Designing a nanobody against VapC20

The target is the 23S rRNA-specific endonuclease VapC20: MNTKRLLLDTVFIQALLNRRDQYHFQSRAAFPMVREALEVWVTQAVLTEVGNALSGIDRSAAVQFIEQCYQTVNVRVVSVDRALLMRALRLYGSRQDKTWGLTDCISFAVMQEQGLLEALTADEHFVQAGYRALLLNP

The starting binder is a nanobody of 117 residues: QVQLVESGGGLVQAGGSLRLSCAASGIIFSKSYMAWYRQDPGKQRALVARIDTYDSTDYDDSVKGRFTISRDNAKNTVHLQMNSLKPEDTAVYYCNALSFSLFGDYWGQGTQVTVSS

Residues are numbered sequentially along each chain, not by an antibody scheme. The site on the target is mostly helical. It includes the hydrophobic L16, L17, F31, V34 and F65, the basic R19, R28 and R35, the acidic D58, and the polar S60, Q64, Q68 and T72. All structures and binding outcomes here are computed predictions, and none is measured. Mutations are always in the binder, and each design is compared with the reference, the best design so far.

The first design combines N96F and D105G in CDR3. Both original residues hold target R28, N96 by a hydrogen bond and D105 by a salt bridge and packing. The design is predicted to bind far worse and is dropped. The model cannot place it confidently, plausibly because neither new side chain offers the arginine a polar partner.

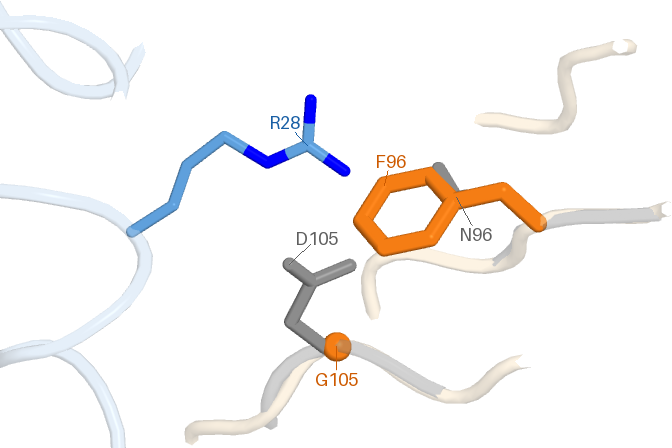
N96F and D105G near target R28, laid onto the reference pose, with old side chains gray, new ones orange and target residues blue. These views use one predicted model apiece and draw its polar contacts as dashes; the text counts only contacts that most of the models share.

T53R changes a CDR2 threonine that rests against target Q64. This mutation is predicted to stabilize the complex and enters the reference. The arginine keeps the Q64 contact and reaches target E67 with a salt bridge, so length and charge probably both help. Elsewhere, binder R50 pairs with target D58 and binder F100 meets target F65.

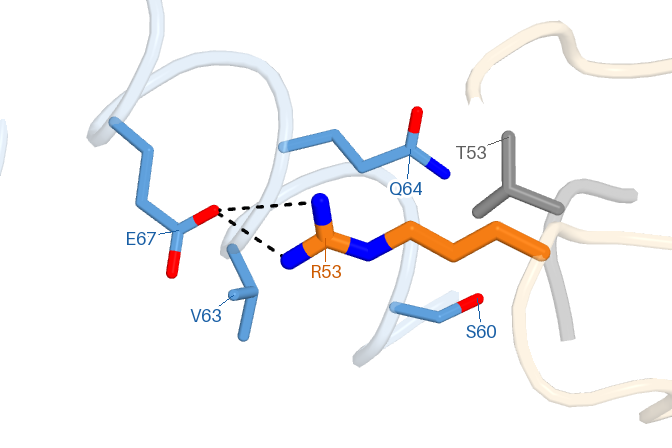
T53R beside target S60, V63, Q64 and E67.

Next come F103L and D105E. In CDR3, F103 lies against target F31, V34, R35, Q68 and T72, while D105 pairs with target R28. Predicted binding is worse, so the reference stands. Glutamate preserves the salt bridge, but leucine no longer reaches Q68 or T72, and binder N96 loses its bond to R28. Either mutation could be responsible.

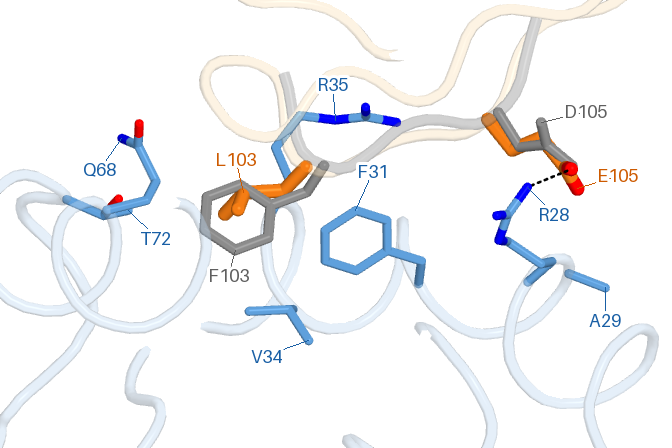
F103L and D105E with target R28, F31, V34, R35, Q68 and T72.

D52N is paired with D105P. D52, in CDR2, hydrogen-bonds to target S60 and sits near the like charge of target D58; D105 binds target R28. By the model, this design is much less likely to bind, and it is discarded. No reliable pose emerges. Any relief of repulsion may be outweighed by proline, which cannot form the salt bridge and constrains the backbone.

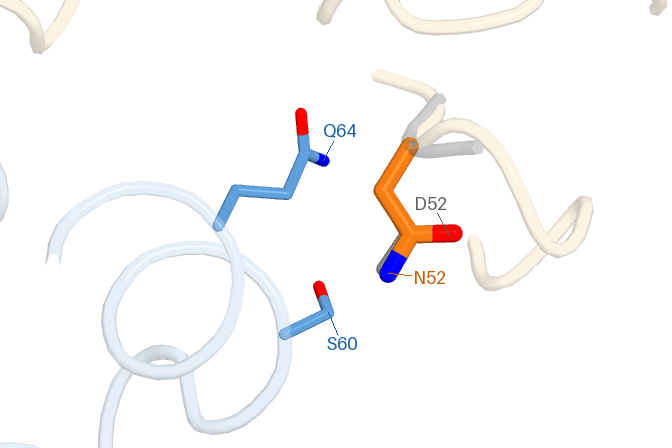
D52N near target S60 and Q64, laid onto the reference pose.

Y33R replaces a CDR1 tyrosine that packs against target D58 and hydrogen-bonds to it. The mutation is predicted to be strongly deleterious here and is set aside. Although arginine could complement the aspartate, the model finds no convincing pose, leaving the cause unclear.

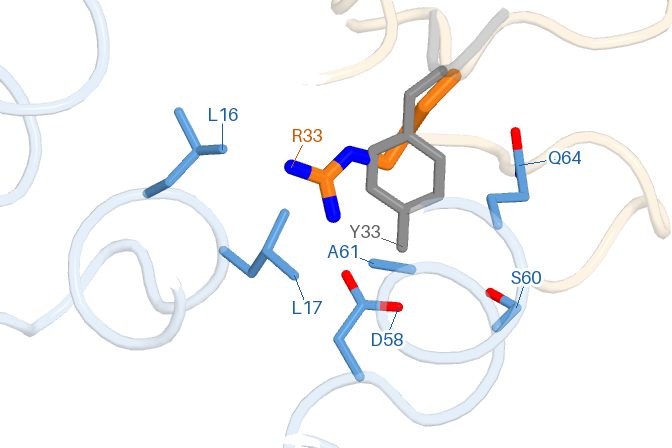
Y33R laid onto the reference pose, near target D58, S60, A61 and Q64.

Another design combines D55G and L98F. D55, in CDR2, has no steady contact with the target, and L98, in CDR3, touches target F31. The pair is predicted to bind better and becomes the reference. G55 also makes no steady contact, whereas F98 spreads across target L16, L17, R28 and F31, although binder N96 loses its bond to R28. Fuller hydrophobic packing is a likely explanation, but a contribution from the glycine cannot be excluded.

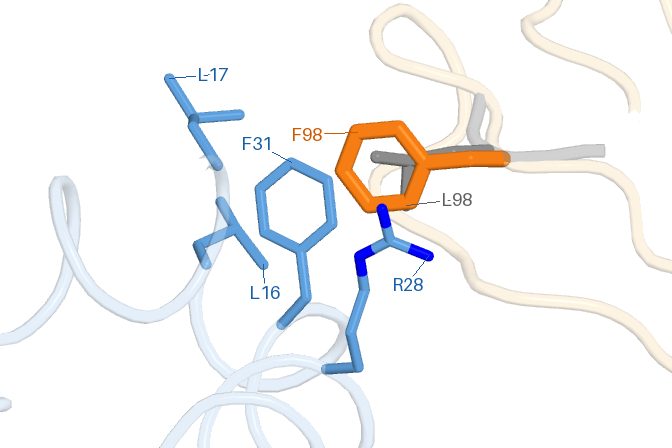
L98F among target L16, L17, R28 and F31.

S101L alters a CDR3 serine that only grazes target Q68. It is predicted to destabilize the complex severely and is rejected. Leucine grazes Q68 too, so the contacts do not explain the loss.

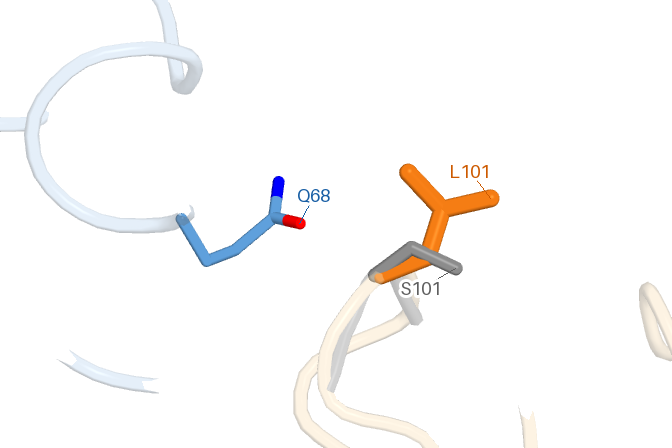
S101L beside target Q68.

D58E lengthens the binder's own D58, a CDR2 residue that forms a salt bridge with target R19. The predicted effect is neutral, and the aspartate stays. Glutamate makes the same bridge, suggesting that the flexible arginine accommodates either length.

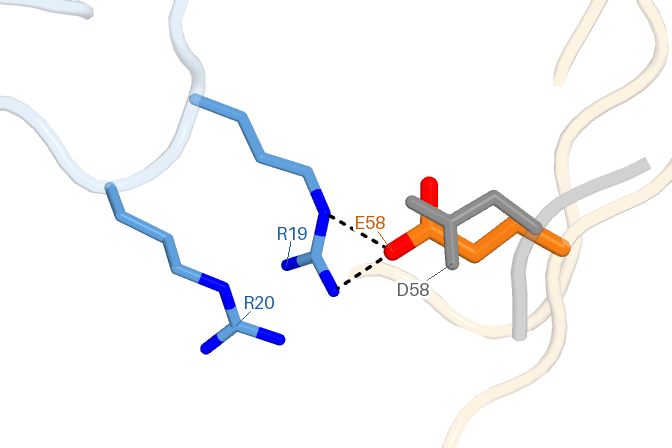
Binder D58E near target R19 and R20.

Y33L and F103L together replace aromatic rings with leucines. Y33 packs against and hydrogen-bonds to target D58 and A61, the latter through its backbone, and F103 covers the target patch around F31 and V34. Predicted binding falls sharply, and neither mutation is kept. The pose is uncertain, but leucine lacks the tyrosine's hydroxyl and the reach of either ring, so both sites may suffer.

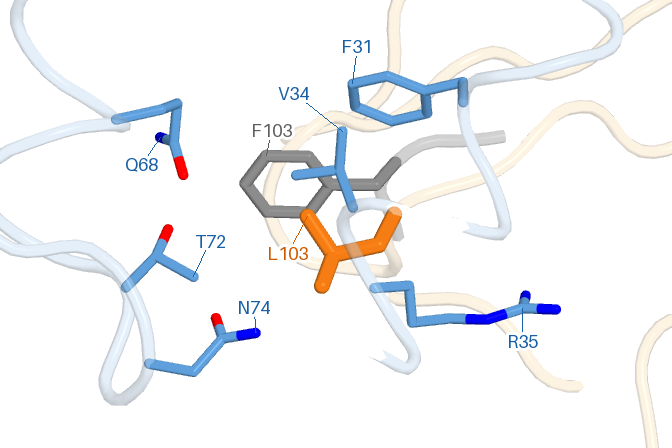
F103L with target F31, V34, R35, Q68, T72 and N74.

K31E in CDR1 and S101G in CDR3 change residues that merely brush target Q64 and Q68, respectively. The design is predicted to bind about as well as the reference, which is retained. A backbone hydrogen bond joins E31 to Q64, and G101 still brushes Q68. Binder R53 pairs with target E67 and binder F100 meets Q68, with no net benefit. Neither original side chain appears essential.

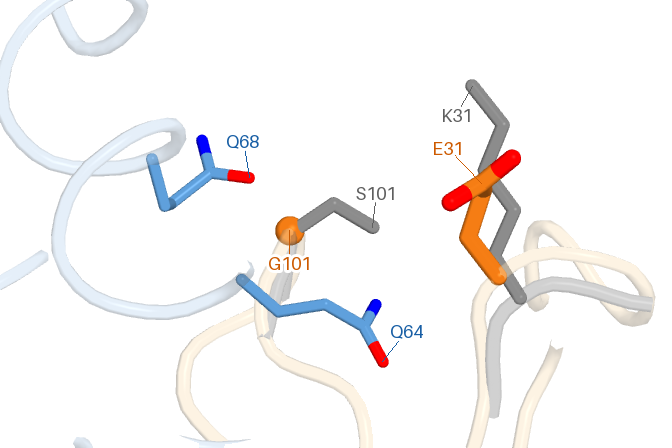
K31E and S101G beside target Q64 and Q68.

R53T restores the starting threonine and comes with L102N in CDR3. In the reference, R53 packs against target Q64, and L102 has a backbone hydrogen bond to target R35. The combination is far less likely to bind, by the model, and is dropped. It has no dependable pose. Undoing a favorable mutation probably costs something, though the asparagine may also contribute.

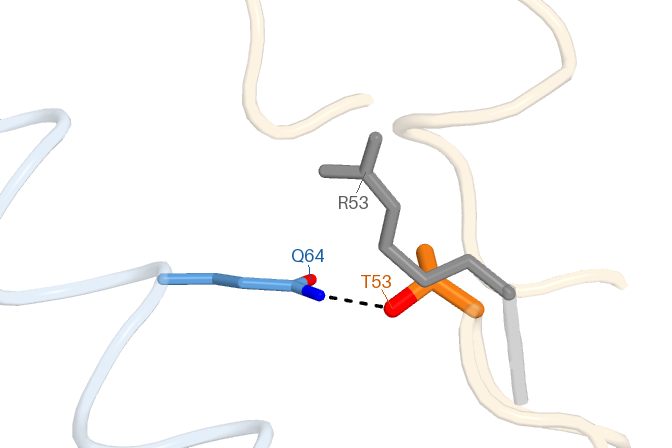
R53T beside target Q64.

D105S changes only the aspartate that pairs with target R28. This is predicted to be highly deleterious, and D105 remains. The model again fails to settle on a pose. With no accompanying mutation, this result points to a need for the negative charge, consistent with the glycine and proline designs.

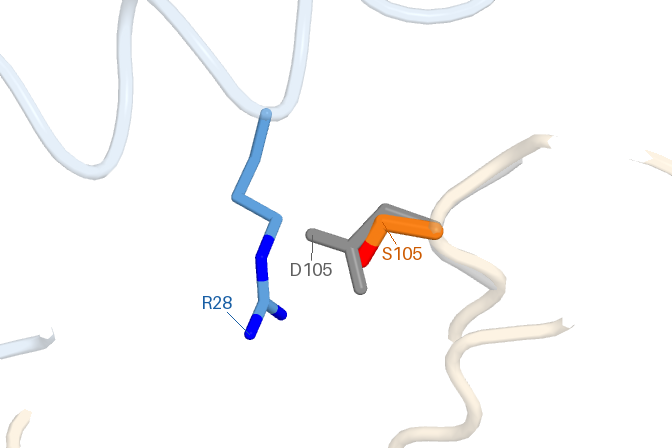
D105S near target R28, laid onto the reference pose.

F98Y is combined with L102K. F98 sits against target L16, L17, R28 and F31, and L102 bonds through its backbone to target R35. The predicted complex is greatly destabilized, so the reference is unchanged. Without a trustworthy pose, the causes are conjectural: a hydroxyl may fit poorly among hydrophobic residues, and lysine may repel R35.

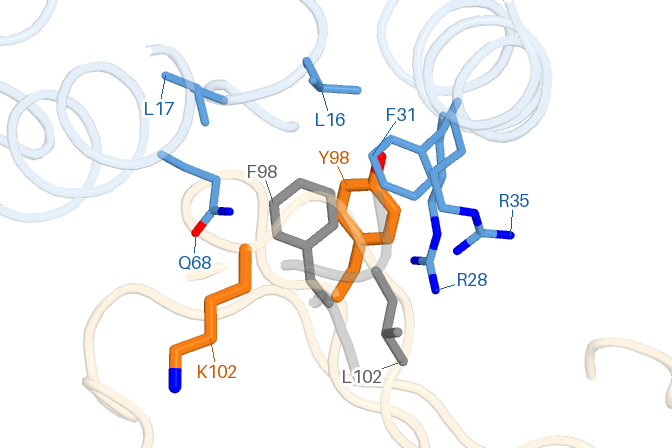
F98Y and L102K with target L16, L17, R28, F31, R35 and Q68.

Y33R returns, now with F103W. Y33 contacts target D58 and A61, and F103 touches target F31, V34, R35, Q68 and T72. Together the mutations are predicted to be beneficial, and both enter the reference. R33 forms a salt bridge with target D58 and a hydrogen bond to target S60. W103 keeps the phenylalanine's contacts, adds target F65 and C69, and hydrogen-bonds to T72. Binder Y37 and N96 regain bonds to target R28. Since Y33R alone fares badly in an earlier reference, it seems to depend on context, perhaps on anchoring by W103 or F98.

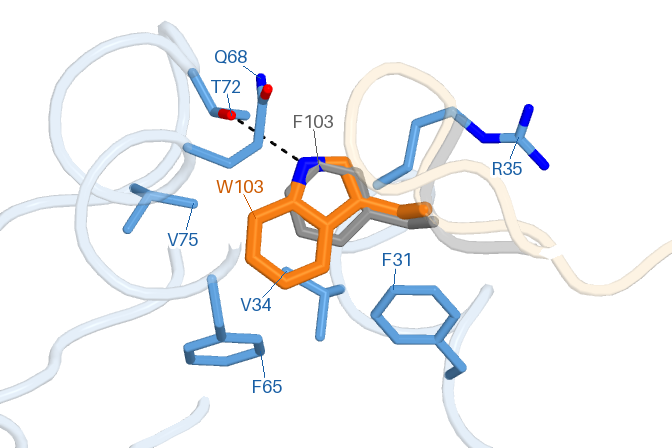
F103W among target F31, V34, R35, F65, Q68, T72 and V75.

R50Q is tested with F100W. R50, in CDR2, pairs with target D58 but lies near the like charge of target R19. F100, in CDR3, packs against target L17, A61, Q64, F65 and Q68. The design is predicted to bind worse and is not kept. Q50 makes no steady contact, and W100 trades A61 for target F31. Binder K31 loses its backbone bond to Q64, while binder R33 leaves D58 and S60 and approaches the positive target R28. Disruption of the charge pairs around D58 may explain the decline, though either mutation could trigger it.

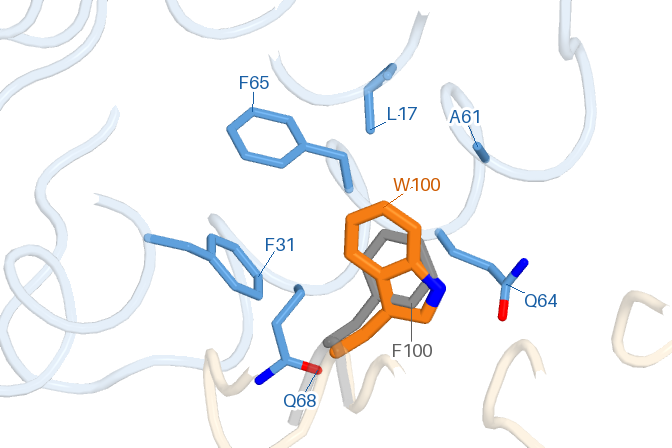
F100W among target L17, F31, A61, Q64, F65 and Q68.

The best design overall carries Y33R, T53R, D55G, L98F and F103W. It has a confidently modelled interface and is predicted to bind far better than the start.

Its sequence is: QVQLVESGGGLVQAGGSLRLSCAASGIIFSKSRMAWYRQDPGKQRALVARIDRYGSTDYDDSVKGRFTISRDNAKNTVHLQMNSLKPEDTAVYYCNAFSFSLWGDYWGQGTQVTVSS

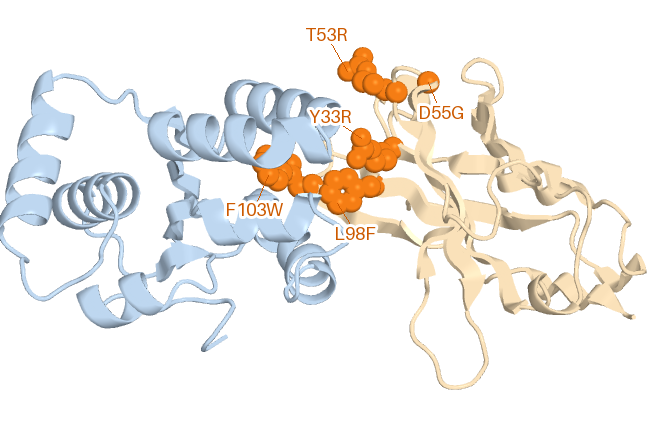
The whole final complex, with the target pale blue, the binder pale orange and side chains that differ from the start as orange spheres.

Against this target, the predictions favor an aromatic CDR3, with phenylalanines at binder positions 98 and 100 covering target L16, L17, F31 and F65, and tryptophan at 103 extending toward target C69 and T72. Around this core they favor complementary charges: aspartate at 105 for target R28, supported by binder Y37 and N96; either acid at binder 58 for target R19; and arginine at 53 beside target Q64 and E67. Arginines at 50 and 33 pair with target D58, but R33 is favored only in the design that also has W103 and F98. The predictions argue against removing the charge at 105 or placing leucine at 101. More tentatively, since these mutations appear only in pairs, they disfavor leucine at 33 or 103, tyrosine at 98 and polar replacements for L102.